Designing an antibody Fv against a RelE/ParE family toxin

The target is a type II toxin-antitoxin system RelE/ParE family toxin from Pseudomonadota.

Target sequence: MTYSLDFDARALKEWQKLGDTLRQQLKKKLVEVLNNPRIEANRLHGLPDCYKIKLHSSGYRLVYQVIDQEVTVFVVAVDKRERDQAYRKASERLVQR

Starting Fv, with heavy (HC) and light (LC) chains each numbered sequentially: VH: EVQLLESGGGLVQPGGSLRLSCAASGFPFIVSAMSWVRQAPGKGLEWVSAIKFSRNKTYYADSVKGRFTISRDNSKNTLYLQMNSLRAEDTAVYYCAKFSFNTDYWGQGTLVTVSS VL: DIQMTQSPSSLSASVGDRVTITCRASQSDGVFLNWYQQKPGKAPKLLIYADDKLASGVPSRFSGSGSGTDFTLTISSLQPEDFATYYCQQSSPSVIFTFGQGTKVEIK

Backbone model:
């Protein structure tokens, strides 16, 4: 089953600020995720049903939540890996949902 | 087998109203985002409106905002487009569509003609 | 809103020709670019999704490429059944879709 893609409004702004090279790298990984969103190795255990995509060369991370009742991969944050910025943003955004 | 069947098209005067329906089957309608796309005679495709699972999330092209209302009845697996204050430029074939990541489904379309 | 501009608006080509259609987005912040084929009197049909992936059942002579704001649909060897109008379409995370104006391909 292939999932739909959606973004938190703040995550979409973060995506829009990325350079084209970073967007292309993340898009390739998103294609894989939309076909198989629950990869245990990428799970963020402190957040409900959240997973990460990371770009090793640039240090960027994308955090998404799998919402089975909407068949949706919901992108919660896109940010640099340093000081867990993407994780911190995702945590705040999921609480306020 | 996915099926989308539009109905409700016809001839209407400028300023008039028309309600389009799209009967859906063969997929989990309640969790699906649905769209209306139109095509004026001899012209290209124009996205008109979309509705997500949540009824609070509806989207409209600028050309139809305030005049058209998209809605859905999940108990009947039916998508609607209420078209008010119709203009000649609204003349088109209206398609009901479901866009998935790697597949698309379209109805056959229903013709709306807005003419004196 | 993202505006999608296709080039050319129409073309004529012979069977066997390589045909290239381009699509330019006004902004680079869309997510995925799709291509559709529409034959007269029919609903559109998905050809290419996610920038460069072939939809199921689409012949391998069709290919997509590009990134950012510039995308290309290529038909490597035009066939008689490829007479149609082709549309690019930028998908948005919010289910808002923008179509290009179309490119009509006529076969001599």
């Amino acid at each position: 089953m292939t999932y739909s893609l959606d973004f938190d409004a703040r995550a979409l702004k973060e995506w829009q600020k990325l350079g084209d090279t970073l967007r292309q790298q993340l898009k390739k990984k998103l294609v894989e995720v939309l076909n198989n969103p629950r990869i245990e190795a990428n799970r963020l255990h402190g957040l409900p049903d959240c997973y990460k995509i990371k770009l090793h060369s640039s240090g960027y991370r994308l955090v998404y939540q799998v919402i089975d009742q909407e068949v949706t991969v919901f992108v919660v944050a896109v940010d640099k890996r340093e000081r867990d910025q993407a994780y911190r943003k995702a945590s705040e955004r999921l609480v306020q949902r | 087998e996915v099926q989308l069947l539009e109905s409700g098209g016809g001839l209407v005067q400028p300023g008039g109203s028309l309600r389009l329906s799209c009967a859906a089957s063969g997929f989990p309608f309640i969790v699906s985002a649905m769209s209306w796309v139109r095509q004026a005679p001899g012209k290209g495709l124009e996205w008109v409106s979309a509705i997500k699972f949540s009824r609070n999330k509806t989207y409209y092209a600028d050309s139809v905002k305030g005049r058209f209302t998209i809605s859905r009845d999940n108990s009947k697996n039916t998508l609607y487009l209420q078209m008010n204050s119709l203009r000649a430029e609204d003349t088109a074939v209206y398609y009901c569509a479901k866009f998935s990541f790697n597949t698309d489904y379209w109805g056959q379309g229903t013709l709306v003609t807005v003419s004196s | 809103d993202i505006q999608m501009t296709q080039s050319p608006s129409s073309l004529s080509a012979s069977v066997g020709d390589r045909v290239t259609i381009t699509c330019r987005a006004s902004q680079s912040d869309g997510v995925f670019l799709n291509w559709y084929q529409q034959k007269p009197g029919k609903a559109p049909k998905l050809l290419i999704y996610a920038d460069d992936k072939l939809a199921s059942g689409v012949p391998s002579r069709f290919s997509g490429s590009g990134s950012g704001t510039d995308f290309t649909l290529t038909i490597s060897s035009l066939q008689p059944e490829d007479f149609a109008t082709y549309y690019c379409q930028q998908s948005s995370p919010s289910v808002i879709f923008t179509f290009g104006q179309g490119t009509k391909v006529e076969i001599k």

Every structure and binding outcome here is a computed prediction, not a measurement.

The first design has tyrosine in place of LC Phe32, which rests against target Lys27 and Val31. The binder bearing it is predicted to underperform the starting Fv, which remains the running best. Tyrosine keeps both contacts and adds a hydrogen bond to the Lys27 backbone, which may not repay the cost of stripping water from the hydroxyl.

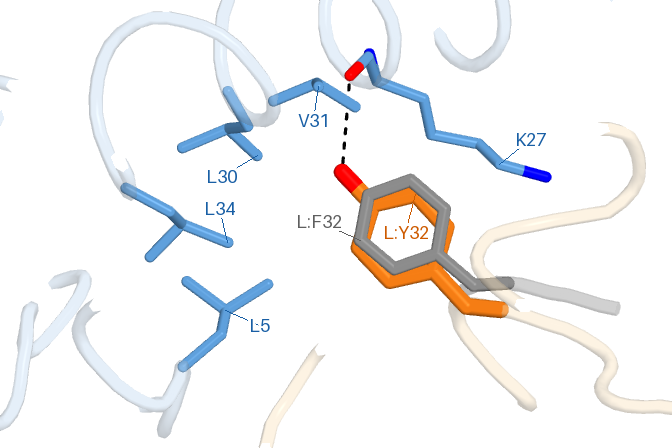
Tyrosine (orange) in place of LC Phe32 (gray), with target residues including Lys27 and Val31 in blue. Only one of the repeated predictions is pictured each time, with dashes for its possible hydrogen bonds; only those that persist from model to model count as bonds in the text.

Next come valine in place of HC Phe53, which grazes target Glu70; threonine in place of LC Ser28, which hydrogen-bonds to target Arg23; and leucine in place of LC Asp51, which forms a salt bridge with target Lys27. Their effect on predicted binding is detrimental. Valine packs against Glu70, but threonine loses the backbone hydrogen bond to Arg23, the salt bridge disappears, and LC Ser67 leaves target Gln24. The lost polar pairings are plausible culprits, though none is tested alone.

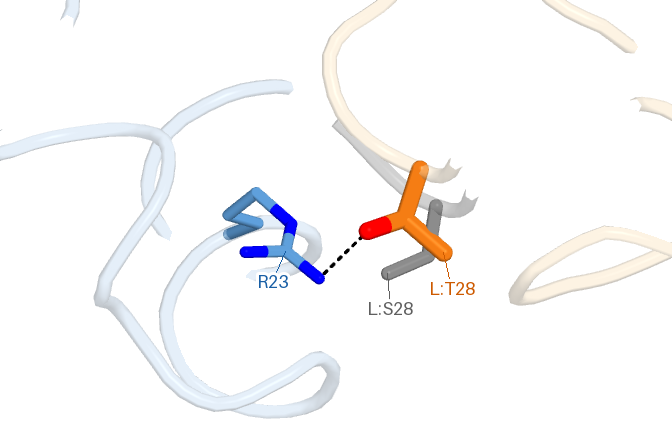
Threonine in place of LC Ser28, beside target Arg23.

The third design puts glycine in place of LC Val31, tyrosine in place of LC Phe32 and phenylalanine in place of LC Ser94. The valine touches target Phe7 and Trp15 and makes a backbone hydrogen bond to Lys27, the ring lies on target Lys27 and Val31, and the serine skims target Asp6. Judged against the running best, the trio confers improved predicted binding and is carried forward.

LC Phe94 now covers target Leu12 and Gln16, LC Gly31 keeps only the backbone bond, and LC Tyr32 again bonds to the Lys27 backbone. Elsewhere, HC Asn102 picks up target Thr2 and HC Val31 meets target Glu70, while LC Asp29 loses its hold on Gln16. Since tyrosine alone is unfavorable, the gain probably comes from the other replacements or from the combination.

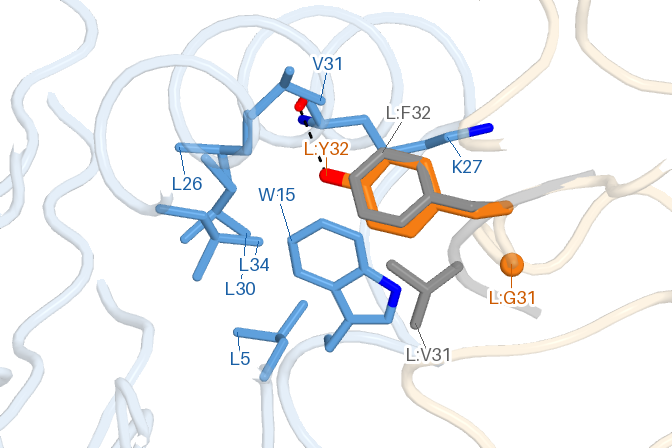
Tyrosine in place of LC Phe32 and glycine in place of LC Val31, near target Trp15, Lys27 and Val31.

Now take lysine in place of HC Asn102, which packs against and hydrogen-bonds to target Thr2. The thing to know is that it weakens the modelled interaction. Lysine only brushes target Thr2 and Asn35, suggesting that the short amide suits this spot better than a long, charged chain.

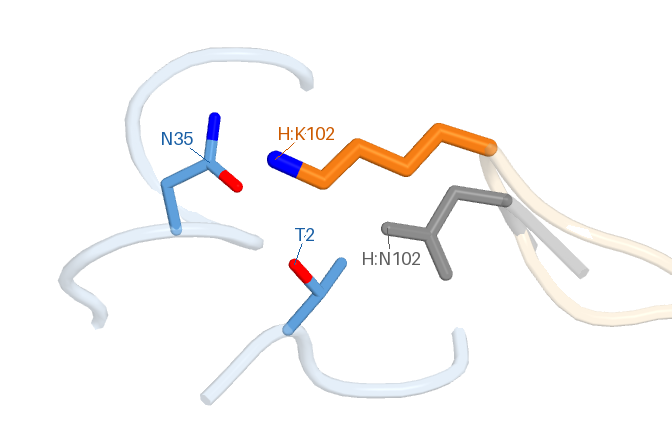
Lysine in place of HC Asn102, with target Thr2 and Asn35.

Another design has arginine in place of LC Phe94, the ring on target Leu12 and Gln16. This binder is predicted to perform like the running best, so phenylalanine stays. Arginine makes only glancing contact with Gln16, and the contacts don't explain why losing the packing costs so little.

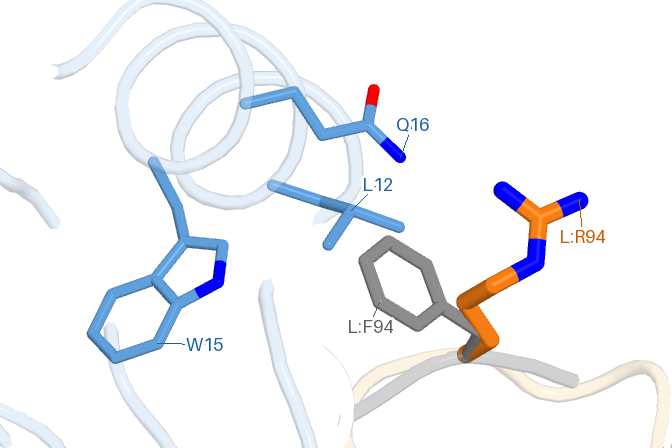
Arginine in place of LC Phe94, near target Leu12, Trp15 and Gln16.

Then comes glycine in place of LC Tyr32, which lies against target Lys27 and Val31 and bonds to the Lys27 backbone. The effect on computed binding is severely detrimental. No reliable bound structure emerges, but removing the ring likely empties a hydrophobic contact, and a third consecutive glycine may loosen the loop.

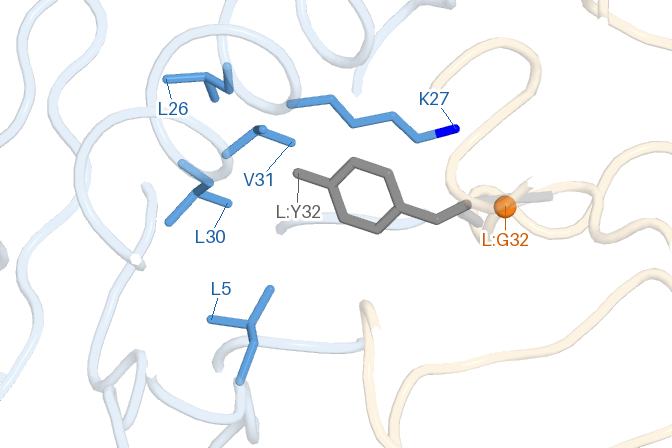
Glycine in place of LC Tyr32, with target Leu5, Lys27 and Val31.

The seventh design combines proline in place of HC Asn102, alanine in place of LC Tyr32 and glycine in place of LC Ser92. On the target, the asparagine holds Thr2, the tyrosine covers Lys27 and Val31, and the serine just reaches Leu5. Against the running best, the set confers greatly diminished predicted binding. The binder cannot be placed with confidence. Losing the ring could be enough, though proline and glycine may also disturb their loops.

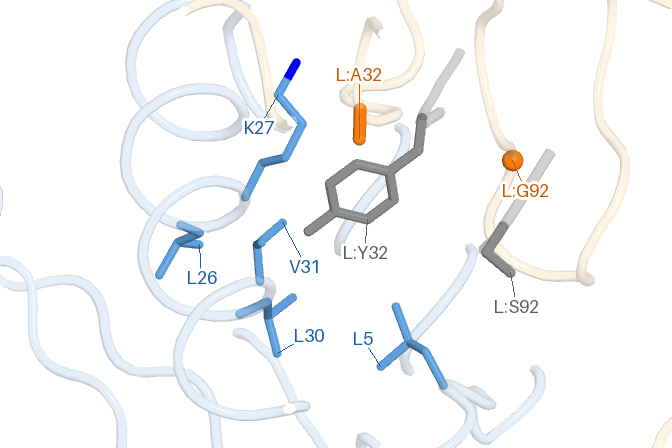
Alanine in place of LC Tyr32 and glycine in place of LC Ser92, near target Leu5, Lys27 and Val31.

Consider tyrosine in place of LC Phe94, over target Leu12 and Gln16. This replacement leaves the predicted interaction about as strong as before and is not kept. Tyrosine preserves the packing and adds a hydrogen bond to Gln16, perhaps merely trading away a bond to water.

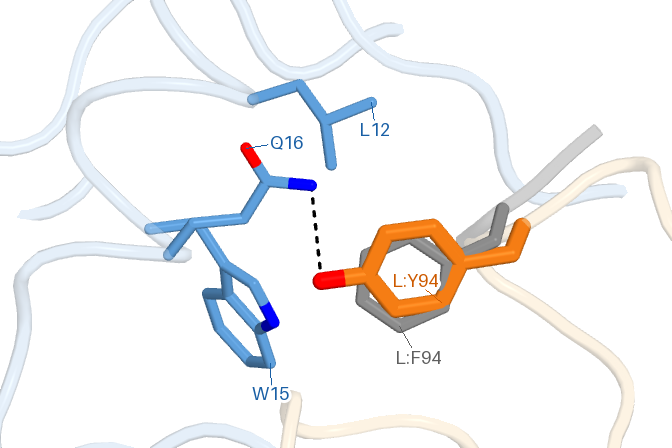
Tyrosine in place of LC Phe94, beside target Leu12, Trp15 and Gln16.

Next are glycine in place of HC Phe53, which in the running best leans on target Glu70; glutamate in place of LC Asp29, which skims target Trp15 and Arg23; and tyrosine in place of LC Pro93, which nestles against target Phe7, Leu12 and Trp15. The binder bearing these is expected to underperform the running best. Tyrosine keeps proline's partners and hydrogen-bonds to Trp15, and glutamate stays peripheral, but glycine loses Glu70 and LC Ser28 loses its backbone bond to Arg23. Those losses, or giving up proline's rigidity, may outweigh the new bond.

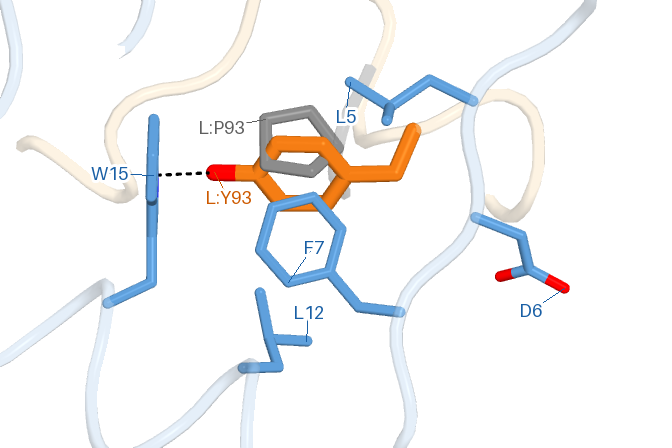
Tyrosine in place of LC Pro93, with target Phe7, Leu12 and Trp15.

The tenth design has asparagine in place of HC Phe101, glutamine in place of LC Tyr32 and valine in place of LC Pro93. The old residues contact, respectively, target Val31 and Leu34; Lys27 and Val31; and Phe7, Leu12 and Trp15. The predicted effect on binding is strongly detrimental. There is no trustworthy complex to inspect, but amides are probably poor substitutes for rings on so greasy a surface.

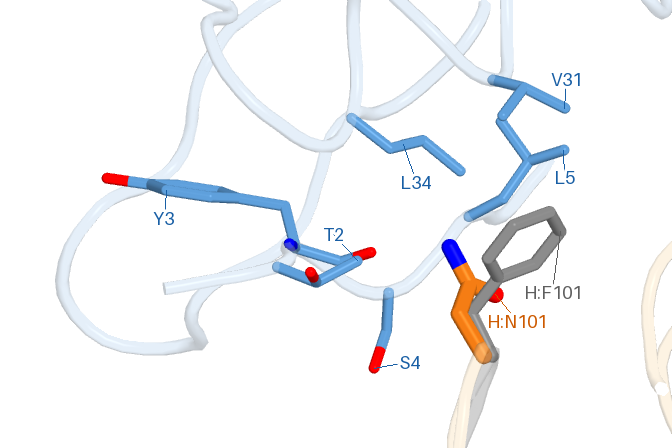
Asparagine in place of HC Phe101, overlaid on the earlier design's pose near target Leu5, Val31 and Leu34.

Now try aspartate in place of LC Gly31, whose backbone bonds to target Lys27. Judged against the running best, it confers diminished binding in the model. That bond survives, but LC Ser28 loses a hydrogen bond to target Asp20, and LC Pro93 slips off target Leu12 and Trp15. The charged side chain may shift how the neighboring loops sit.

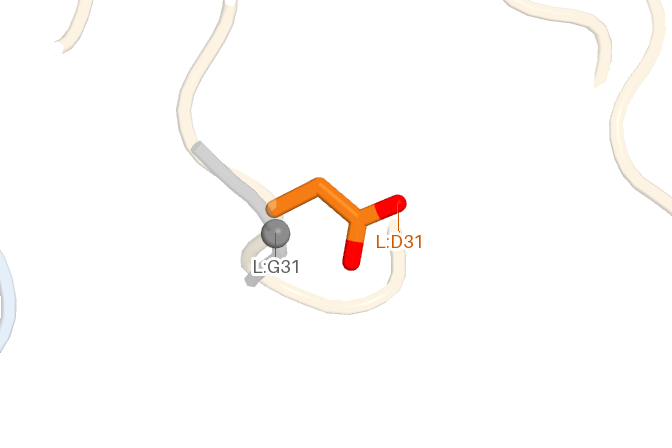
Aspartate in place of LC Gly31.

The following design has phenylalanine in place of LC Ser92, which hardly reaches target Leu5. The thing to know here is that it strengthens the predicted interaction, giving a new running best. The ring packs against Leu5, and HC Phe101 now does too. Burying that leucine between aromatic side chains is the likely benefit.

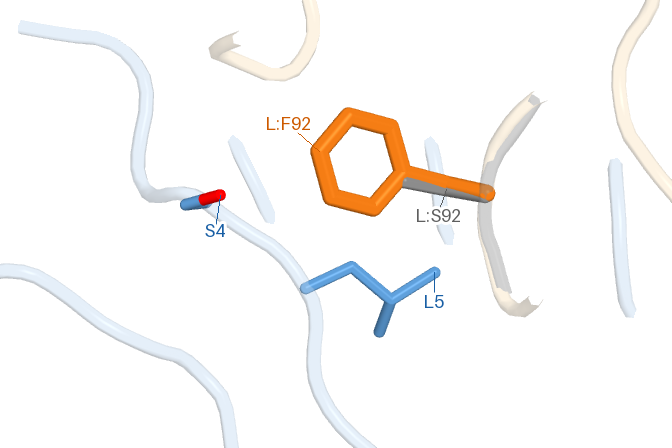
Phenylalanine in place of LC Ser92, beside target Ser4 and Leu5.

Then come serine in place of HC Ile30, which has no stable target contact; lysine in place of HC Asn102, the partner of target Thr2; and valine in place of LC Asp29, which grazes target Trp15, Gln16 and Arg23. This binder is predicted to fall far short of the running best. Its placement is uncertain, so contacts cannot explain the size of the drop, though the lysine, already unfavorable alone, probably contributes.

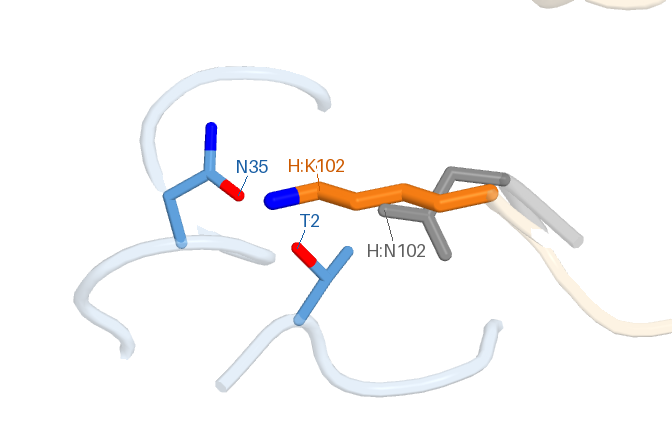
Lysine in place of HC Asn102, overlaid on the earlier design's pose near target Thr2 and Asn35.

Another design puts asparagine in place of LC Phe94, on target Leu12 and Gln16. The effect on modelled binding is detrimental. Asparagine keeps Leu12 and bonds to the target Phe7 backbone, and LC Asp52 gains a salt bridge to target Lys28. However, the Gln16 packing goes, and HC Phe101 leaves target Leu5. Since arginine and tyrosine are tolerated, size may matter more here than aromaticity.

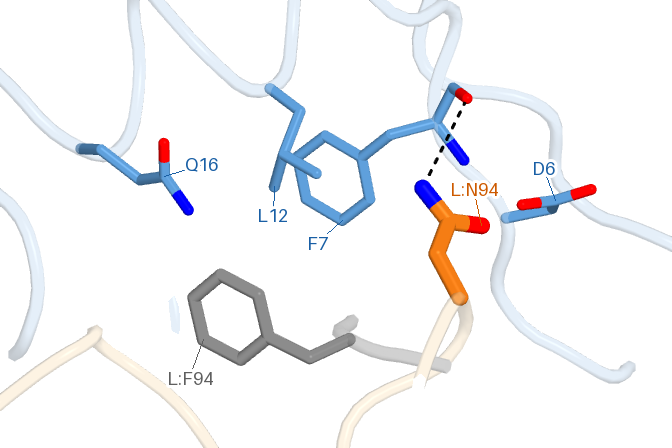
Asparagine in place of LC Phe94, near target Phe7, Leu12 and Gln16.

Next is serine in place of HC Arg55, which forms a salt bridge with target Asp6. Judged against the running best, it confers essentially no change in predicted binding, and arginine stays. Serine makes no lasting target contact. The bridge may be dispensable because HC Lys52 also pairs with Asp6.

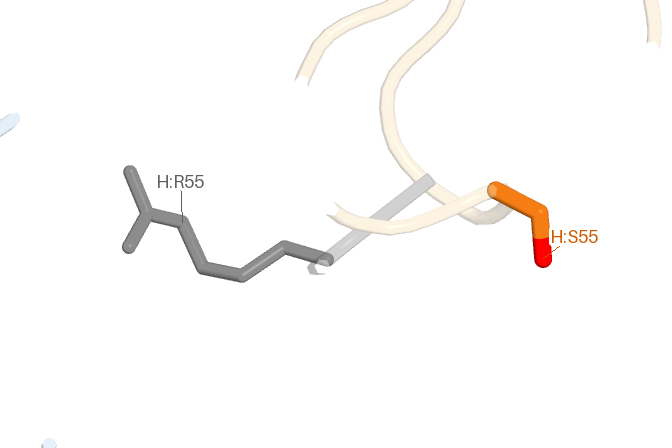
Serine in place of HC Arg55, with the old binder overlaid on the new pose.

The overall best is the twelfth design, carrying LC Gly31, Tyr32, Phe92 and Phe94. Its interface is modelled confidently, and it is predicted to bind far better than the start.

Final sequence: VH: EVQLLESGGGLVQPGGSLRLSCAASGFPFIVSAMSWVRQAPGKGLEWVSAIKFSRNKTYYADSVKGRFTISRDNSKNTLYLQMNSLRAEDTAVYYCAKFSFNTDYWGQGTLVTVSS VL: DIQMTQSPSSLSASVGDRVTITCRASQSDGGYLNWYQQKPGKAPKLLIYADDKLASGVPSRFSGSGSGTDFTLTISSLQPEDFATYYCQQSFPFVIFTFGQGTKVEIK

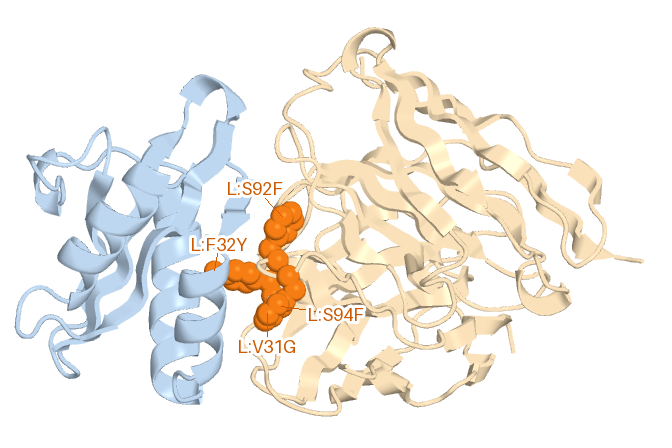
The final complex, with the target pale blue, the binder pale orange and the side chains changed from the start as orange spheres.

For this target, the predictions favor aromatic cover over its Leu5, Val31 and Leu34, supplied by LC Phe92, a ring at LC position 32 (not necessarily tyrosine) and probably HC Phe101. They favor a large side chain at LC position 94, near target Leu12 and Gln16, glycine over aspartate at LC position 31, and asparagine over lysine at HC position 102, facing target Thr2. The best model also keeps LC Pro93 against target Phe7 and Leu12, and pairs LC Ser28, LC Asp51 and HC Lys52 with target Arg23, Lys27 and Asp6 respectively, though none of these is tested alone. Above all, the predictions argue against removing the ring at LC position 32, and against assuming that an extra hydrogen bond will improve binding or make up for lost packing.